# Mutating a minibinder against the general stress protein CsbD

The surface covered by this binder was a stretch of helix, a short loop and the start of the next helix on the general stress protein CsbD from Roseateles sp. It offered nonpolar valine, leucine and phenylalanine side chains, bordered by two arginines and a glutamate. The structures and binding effects described here were predicted by a model, and none is an experimental result.

Target sequence: MNHDRFQGQWAQFQGRAREQWGRLTVEDLAVVAGQREQLVRRLGVLYGIEFQEAEQQIRRWIRCAEHQARGSRLRT

Starting minibinder, 92 residues: SEEEFRRLQRELFERYLRKARRVLDNPESSVEEAVNAIRNVVVAFPEEEDPEAARELAEEFEEALRIEDPERKREALRRIYEKAREAAERMQ

Backbone model:
Amino acid sequence: MNHDRFQGQWAQFQGRAREQWGRLTVEDLAVVAGQREQLVRRLGVLYGIEFQEAEQQIRRWIRCAEHQARGSRLRT
Amino acid sequence: SEEEFRRLQRELFERYLRKARRVLDNPESSVEEAVNAIRNVVVAFPEEEDPEAARELAEEFEEALRIEDPERKREALRRIYEKAREAAERMQ
């Protein structure tokens, strides 16, 4: 497990997690608490998908969020 | 709700338990298929009902992953399956 890298990404992007996964509740976000494995579990259970698929969705989401953060630089 | 989450988790866990049995009992399944099947059992285990069992299963799975000999790894994975099944029986 990458030490704290996911935890920092979660702190930065968790506010958008429910836009990506509408079945997540505020309670689910609190249970995740920056732990990647807990997000994998919540998604796998809530969506009934393989945990490997949940992990891939998380990776794709983080890459997209990081790209958007770079592209949103203020231009004035 | 947490109540709905626990219900879904138990249903998923029971499905993964049945799938893991089929994989482990199939002599043509690879050790990697067995690893994936047991990973799903361990991740889906209803930890709120038996947190000590959940921790123990996760620790044993990590130890099993470090076994290099495929035959010994498969034996360890079967032991994890049996422990998960026994824990599930206690939950009724």

On the binder's first helix, Phe5, Gln9 and Leu12 gathered around target Val45, while Glu2 and Lys19 formed salt bridges with target Arg42 and Glu50, respectively. Binder Tyr16 joined Asn40, Val43 and Ala44 of the second helix around target Phe51, and Glu47, in the following loop, paired with target Arg41.

Each trial mutated the working design, meaning the best binder so far, and was compared with it. Residues below belong to the binder unless marked as the target's.

## The first helix and its contact with target Val45

Trial 1 changed phenylalanine 5 to glutamate, glutamine 9 to methionine and valine 42 to isoleucine. The variant was far less likely to bind, by the model, and could not be placed reliably on the target. Phe5 had rested against target Arg42, Val45 and Leu46, so exchanging its ring for a charged group probably removed useful nonpolar packing.

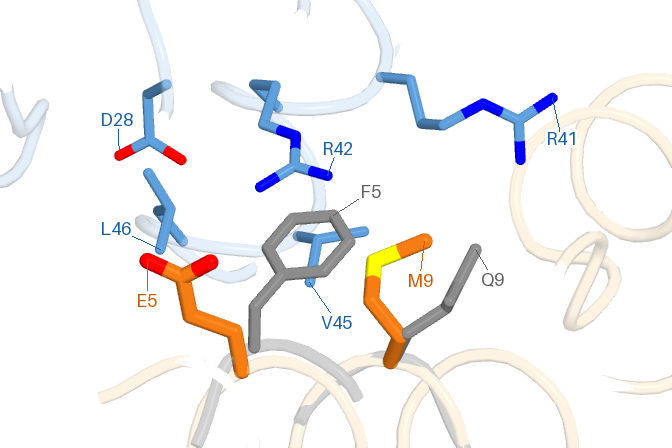
Phenylalanine 5 to glutamate and glutamine 9 to methionine, overlaid on the earlier pose near target Arg42, Val45 and Leu46, with old side chains gray, new ones orange and target residues blue. These views use one predicted model apiece and draw its polar contacts as dashes; the text goes by what most predictions agree on, which may be fewer bonds.

In trial 2, glutamate 3 to alanine and glutamate 11 to alanine outperformed the start in silico, and both were carried forward. Neither position made steady contact with the target before or after, so contacts did not explain the gain. Alanine favors helices and may have steadied this glutamate-rich one.

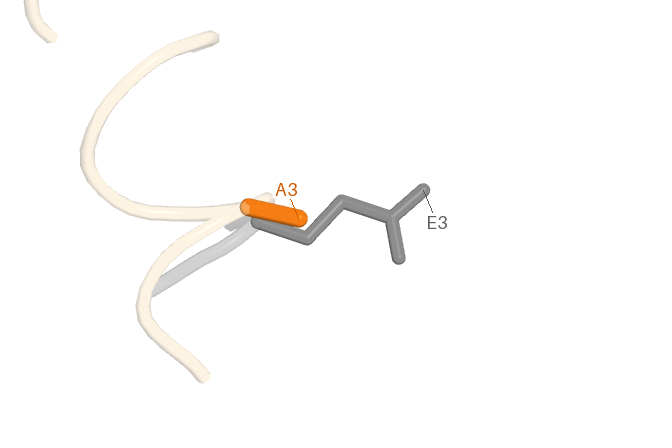
Glutamate 3 to alanine, with no target residue near enough to draw.

## Around target Phe51 and Arg41

Trial 3 combined leucine 8 to isoleucine, asparagine 40 to glutamine and glutamate 47 to threonine, and underperformed badly in silico. No dependable complex emerged. Asn40 had lain against target Phe51, where a longer amide may not have fitted, and threonine could not keep Glu47's salt bridge to target Arg41.

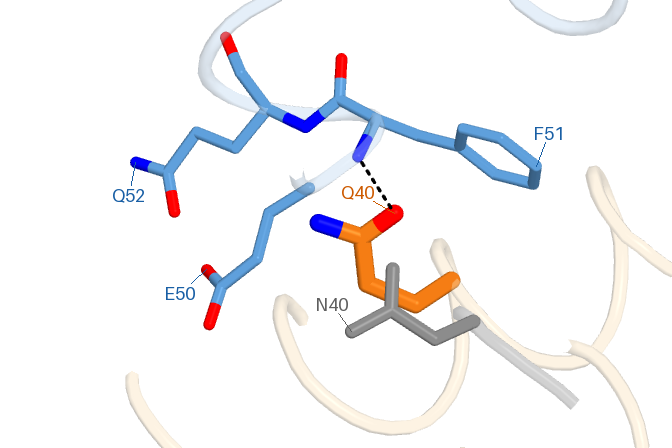
Asparagine 40 to glutamine beside target Glu50, Phe51 and Gln52.

Glutamine 9 to leucine, asparagine 40 to valine and glutamate 47 to arginine followed in trial 4. By the model, binding became far less likely, and the binder's placement was uncertain. Valine branches close to the backbone and suits helices poorly, while Arg47 would have faced a like charge in target Arg41.

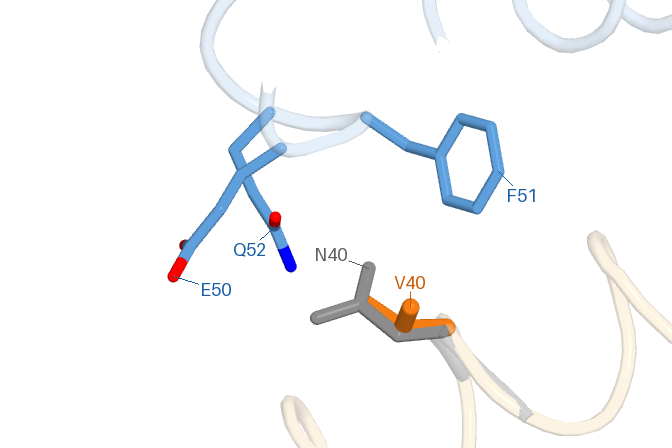
Asparagine 40 to valine, overlaid on the earlier pose near target Glu50, Phe51 and Gln52.

Trial 5 introduced glutamate 2 to arginine, glutamine 9 to arginine and valine 43 to alanine. It underperformed by a wide margin in silico, with no trustworthy arrangement of the two proteins. Reversing the charge at position 2 could have turned attraction to target Arg42 into repulsion, and alanine offered less surface than Val43 for covering target Phe51.

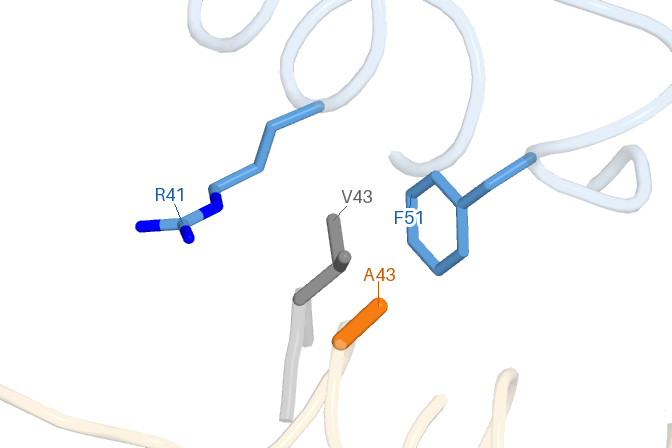
Valine 43 to alanine beside target Arg41 and Phe51.

Trial 6 changed tyrosine 16 to phenylalanine, asparagine 36 to aspartate and glutamate 47 to glutamine. This variant was more likely to bind, by the model, and became the working design. Tyr16 had met target Phe51; without the hydroxyl, the ring also lay against target Glu50. Gln47 rested along target Arg41, whose salt bridge passed to binder Glu48, and Leu12 gained contact with target Gly48. Asp36 only grazed target Gln52, to which Asn36 had hydrogen-bonded. Closer packing along the target's loop may have outweighed that loss, though no mutation was tested alone.

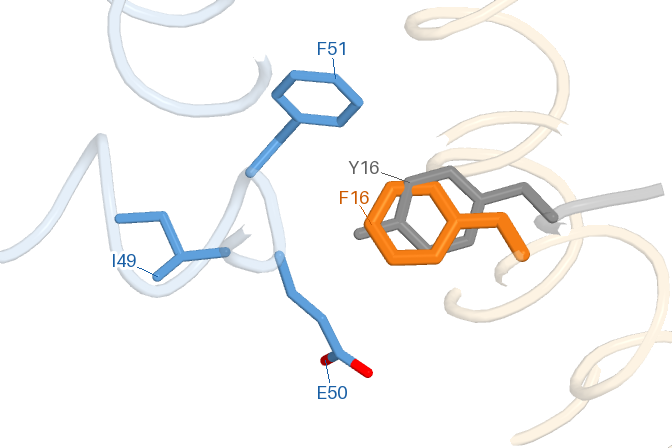
Tyrosine 16 to phenylalanine beside target Ile49, Glu50 and Phe51.

## The aromatic positions 5 and 16 and their neighbors

With leucine 8 to aspartate, phenylalanine 16 to leucine and asparagine 40 to isoleucine, trial 7 underperformed severely in silico. Its binding geometry was unresolved. In the working design, Asn40 hydrogen-bonded to target Gln52 and to the backbone of target Phe51, bonds that an isoleucine side chain cannot make. Leucine also lacked the flat face that Phe16 had presented to target Glu50 and Phe51.

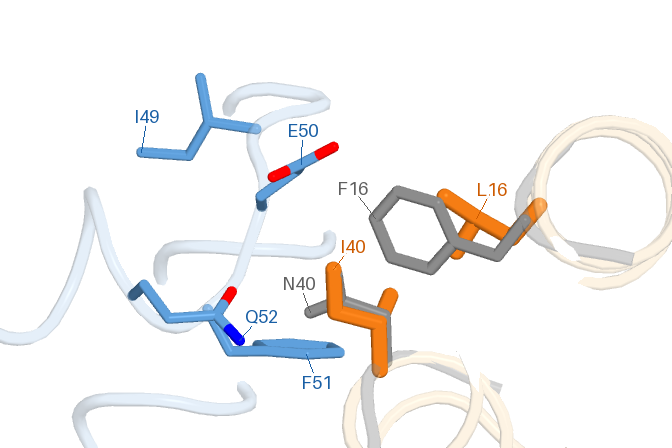
Asparagine 40 to isoleucine and phenylalanine 16 to leucine, overlaid on the earlier pose near target Glu50, Phe51 and Gln52.

Trial 8 brought phenylalanine 5 to leucine, phenylalanine 16 to proline and glutamate 48 to asparagine. The model rated it far less likely to bind and found no convincing fit. Both rings that the first helix laid on the target were gone, as was the charge paired with target Arg41. Proline, which lacks a backbone amide hydrogen, may also have disrupted the helix.

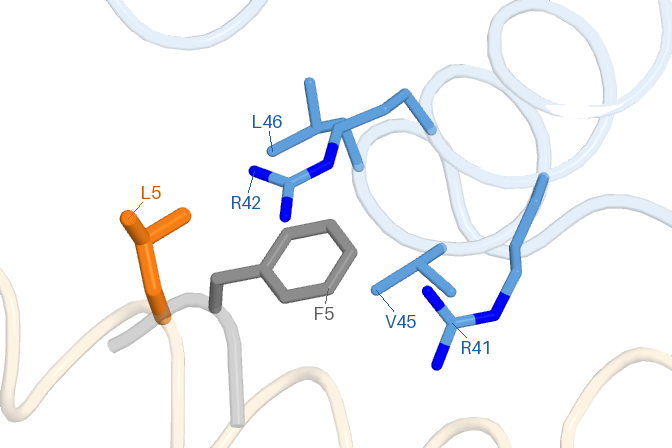
Phenylalanine 5 to leucine, overlaid on the earlier pose near target Arg42, Val45 and Leu46.

In trial 9, phenylalanine 5 to leucine, leucine 12 to alanine and valine 43 to phenylalanine greatly underperformed in silico. Leu5 merely brushed the patch that Phe5 had covered, and Ala12 no longer reached target Val45 or Gly48. Phe43 spread across target Glu37, Val40, Arg41 and Phe51, but Glu2 lost its salt bridge and Phe16 left target Phe51. Extra contact on the second helix apparently could not make up for a loosened first helix.

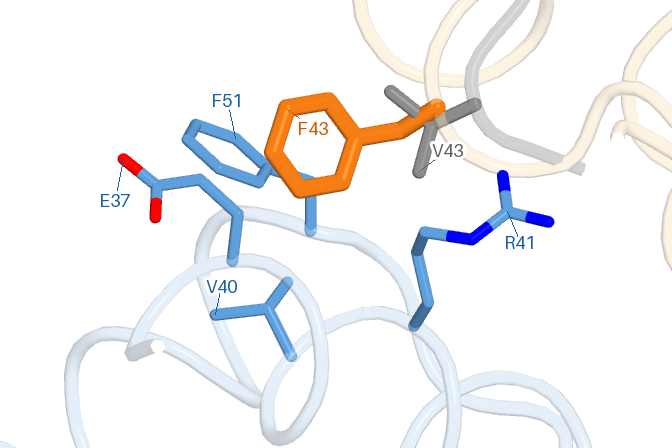
Valine 43 to phenylalanine among target Glu37, Val40, Arg41 and Phe51.

Trial 10 paired phenylalanine 16 to methionine with arginine 39 to methionine. Binding was much less likely, by the model, and the new contacts could not be read reliably. Arg39 had only skimmed target Gln52, so replacing the rigid Phe16 ring with a flexible chain seemed the likelier cause.

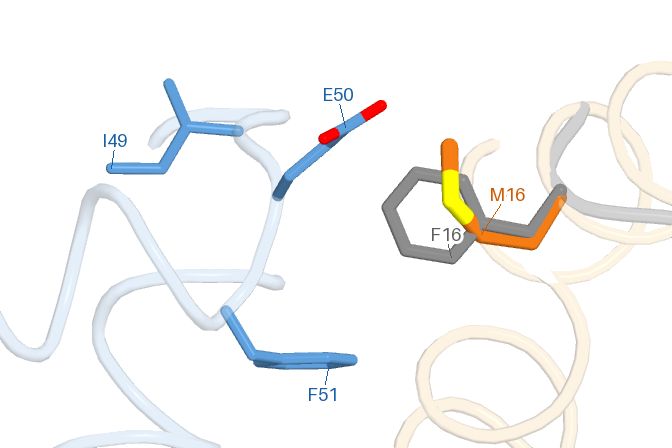
Phenylalanine 16 to methionine, overlaid on the earlier pose near target Ile49, Glu50 and Phe51.

Phenylalanine 16 to histidine, phenylalanine 45 to tyrosine and glutamate 48 to methionine made up trial 11, which underperformed heavily in silico and had no well-defined placement. Histidine kept a ring at position 16, but a smaller, more polar one that may have packed less well. Methionine also removed the charge through which Glu48 had engaged target Arg41.

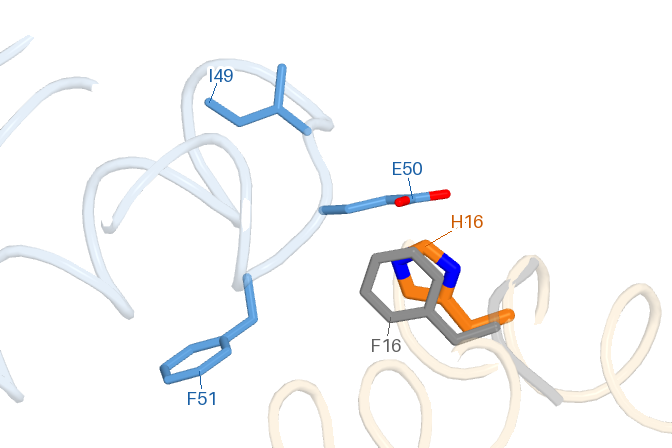
Phenylalanine 16 to histidine beside target Ile49, Glu50 and Phe51.

## Along the target helix from Val40 to Val45

Trial 12 changed glutamine 9 to glutamate, alanine 44 to phenylalanine and glutamate 71 to alanine. It outperformed the working design in silico and replaced it. Ala44 had reached only target Phe51, whereas Phe44 also covered target Val40, Arg41 and Gly44. Glycine has no side chain, so it can leave a hollow on a helix where a ring can lie.

Glu9 kept the contact with target Val45, and position 71 had no steady contact in either form, making Phe44 the plausible but unproven source of the gain. Nearby, Leu12 reached target Gly44, Arg39 settled against target Phe51 as Phe16 and Asn40 stopped packing there, and Glu48 lost its salt bridge.

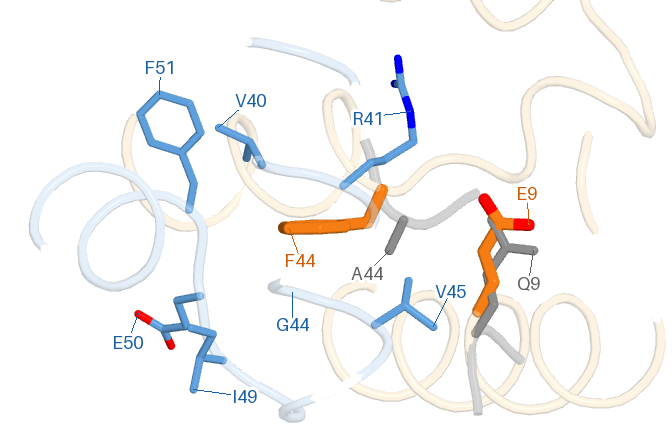
Alanine 44 to phenylalanine and glutamine 9 to glutamate near target Val40, Arg41, Gly44, Val45 and Phe51.

Trial 13 combined phenylalanine 5 to glutamine, valine 43 to tyrosine and glutamine 47 to aspartate, leaving the binder far less likely to bind, by the model. Tyr43 reached target Glu37, and new salt bridges joined Asp47 to target Arg41 and Glu9 to target Arg42. However, Gln5 lost target Val45 and Leu46, and Glu2 lost its own bridge. The new charge pairs seemingly could not substitute for covering that nonpolar patch.

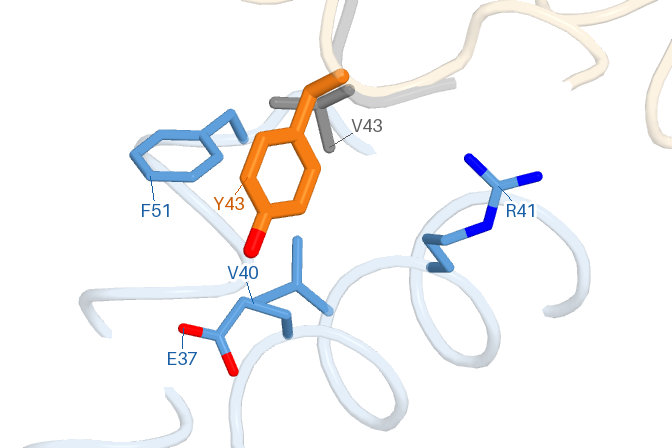
Valine 43 to tyrosine among target Glu37, Val40, Arg41 and Phe51.

In trial 14, leucine 8 to glutamate, glutamate 9 to isoleucine and lysine 19 to leucine performed about the same in silico and were not kept. Glu8 leaned on target Val45, Ile9 added contact with target Arg41, and Glu48 regained its salt bridge. These gains may have been offset along the target's loop, where positions 19 and 40 lost target Glu50 and Leu12 lost target Gly48.

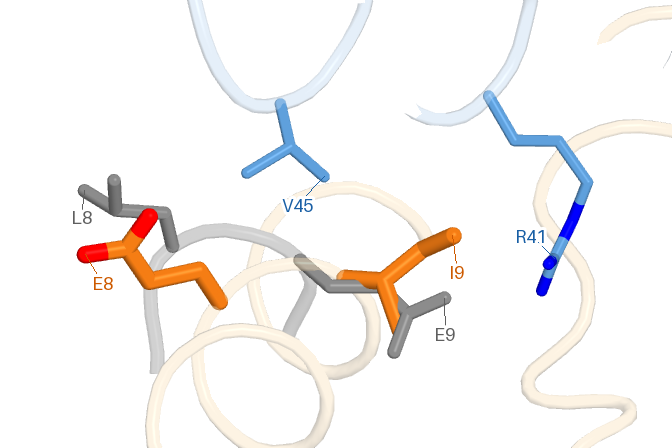
Glutamate 9 to isoleucine and leucine 8 to glutamate beside target Arg41 and Val45.

## The first helix, from target Arg42 to Glu50

Trial 15 tested phenylalanine 5 to alanine, arginine 15 to tyrosine and phenylalanine 16 to tryptophan. The variant sharply underperformed in silico and gave no credible complex. Alanine could hardly fill the space left by Phe5, the hydrogen bond from Arg15 to the backbone of target Gly48 was probably lost, and tryptophan may have crowded target Glu50.

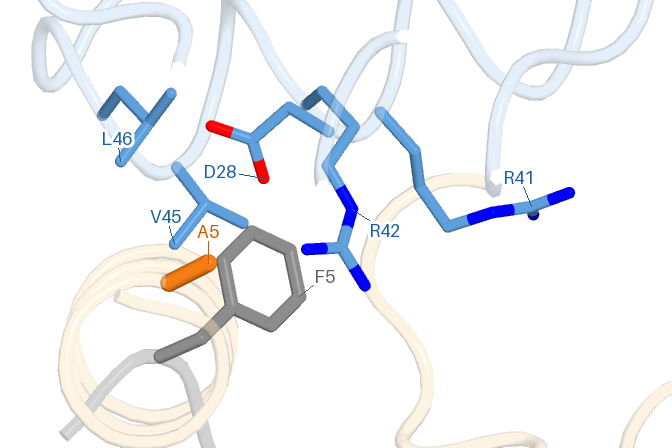
Phenylalanine 5 to alanine, overlaid on the earlier pose near target Arg42, Val45 and Leu46.

Glutamate 9 to lysine, leucine 12 to glutamine and arginine 39 to glutamate came together in trial 16. The model judged binding far less likely and left the binder's position in doubt. Leu12 had nestled against target Gly44, Val45 and Gly48, where a polar amide would probably be costly to bury. Lys9 would also have brought positive charge near the target's arginines.

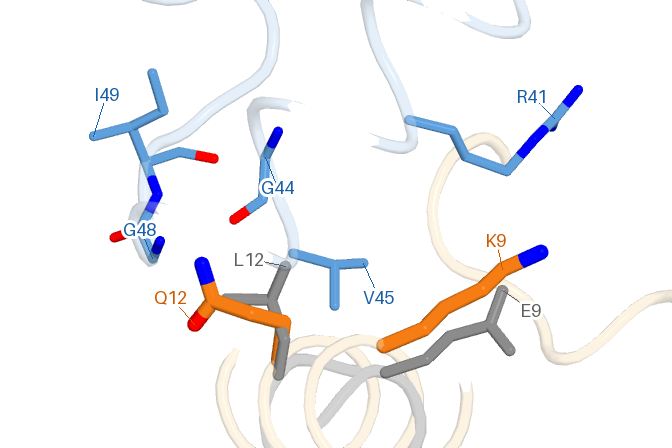
Leucine 12 to glutamine and glutamate 9 to lysine, overlaid on the earlier pose near target Arg41, Gly44, Val45 and Gly48.

Trial 17, phenylalanine 5 to glutamine with asparagine 40 to lysine, underperformed greatly in silico. With no reliable structure to inspect, the old contacts suggested two possible causes: loss of the ring over target Val45 and Leu46, and loss of the short amide that bonded to the backbone of target Phe51.

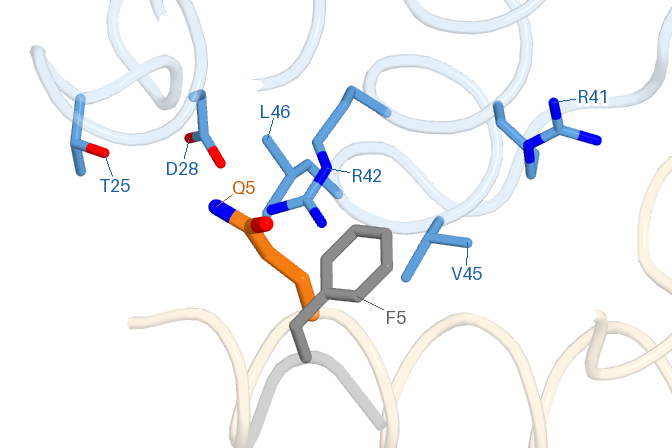
Phenylalanine 5 to glutamine, overlaid on the earlier pose near target Arg42, Val45 and Leu46.

Trial 18 changed leucine 12 to alanine and glutamine 47 to aspartate. The result was less likely to bind, by the model. Asp47 formed a salt bridge with target Arg41, but Ala12 kept none of leucine's contacts, and Arg15 lost its hydrogen bond to target Gly48. As in trial 13, an added charge pair appeared not to repay lost packing.

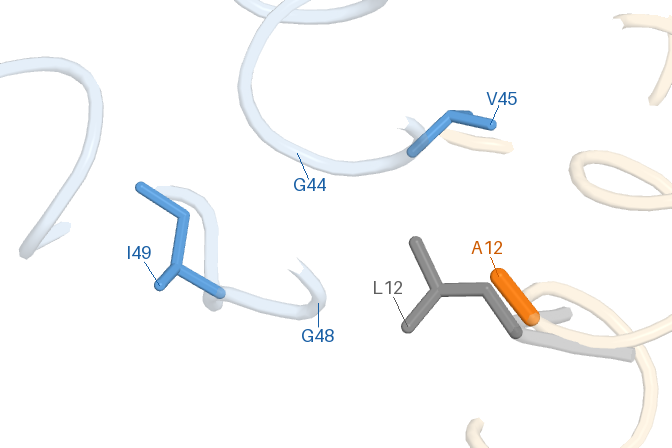
Leucine 12 to alanine beside target Gly44, Val45, Gly48 and Ile49.

Trial 19 introduced glutamate 2 to methionine, phenylalanine 5 to tyrosine and lysine 19 to arginine. By the model, it was about as likely to bind as the working design, which stayed in place. Tyr5 still covered target Arg42 and Val45, though not Leu46, and Arg19 preserved the salt bridge to target Glu50. Met2 made no steady contact, suggesting that Glu2 was dispensable, perhaps because repulsion from target Asp28 had offset its attraction to target Arg42.

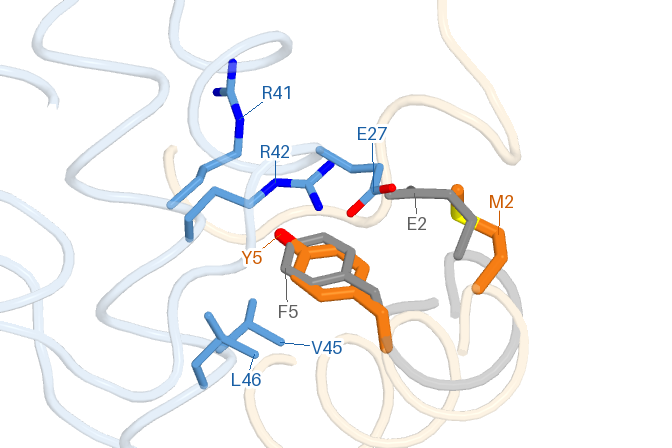
Phenylalanine 5 to tyrosine and glutamate 2 to methionine near target Arg42, Val45 and Leu46.

## The interface as a whole

The best design overall came from trial 12 and far outperformed the start in silico. It carried Ala3 and Ala11 from trial 2; Phe16, Asp36 and Gln47 from trial 6; and Glu9, Phe44 and Ala71 from trial 12.

Final sequence: SEAEFRRLERALFERFLRKARRVLDNPESSVEEAVDAIRNVVVFFPQEEDPEAARELAEEFEEALRIEDPARKREALRRIYEKAREAAERMQ

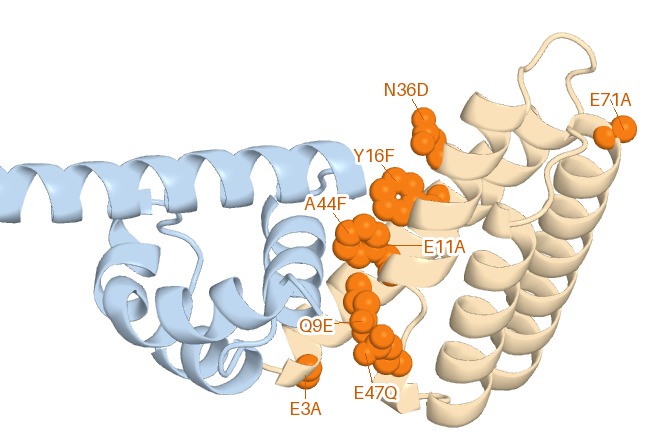
The whole final complex, with the target pale blue, the binder pale orange and side chains that differ from the start shown as orange spheres.

Because mutations always came in groups, the preferences of single positions remained inferences. On the first helix, the predictions favored an aromatic ring at position 5 over target Arg42 and Val45, leucine at 12 against target Gly44, Val45 and Gly48, and phenylalanine at 16 beside target Glu50. On the second, they favored asparagine at 40 to bond with the backbone of target Phe51, a compact valine at 43 against that residue, and phenylalanine at 44 over target Gly44. A neutral glutamine at 47 sufficed beside target Arg41, and the outlying salt bridges from positions 2 and 19 appeared replaceable.

The predictions argued against removing the ring at position 5, making position 12 small or polar, replacing Phe16, Asn40 or Val43, and adding positive charge near the target's arginines. Above all, they favored keeping target Val45 and Phe51 covered by well-fitting nonpolar side chains over trading that packing for more salt bridges.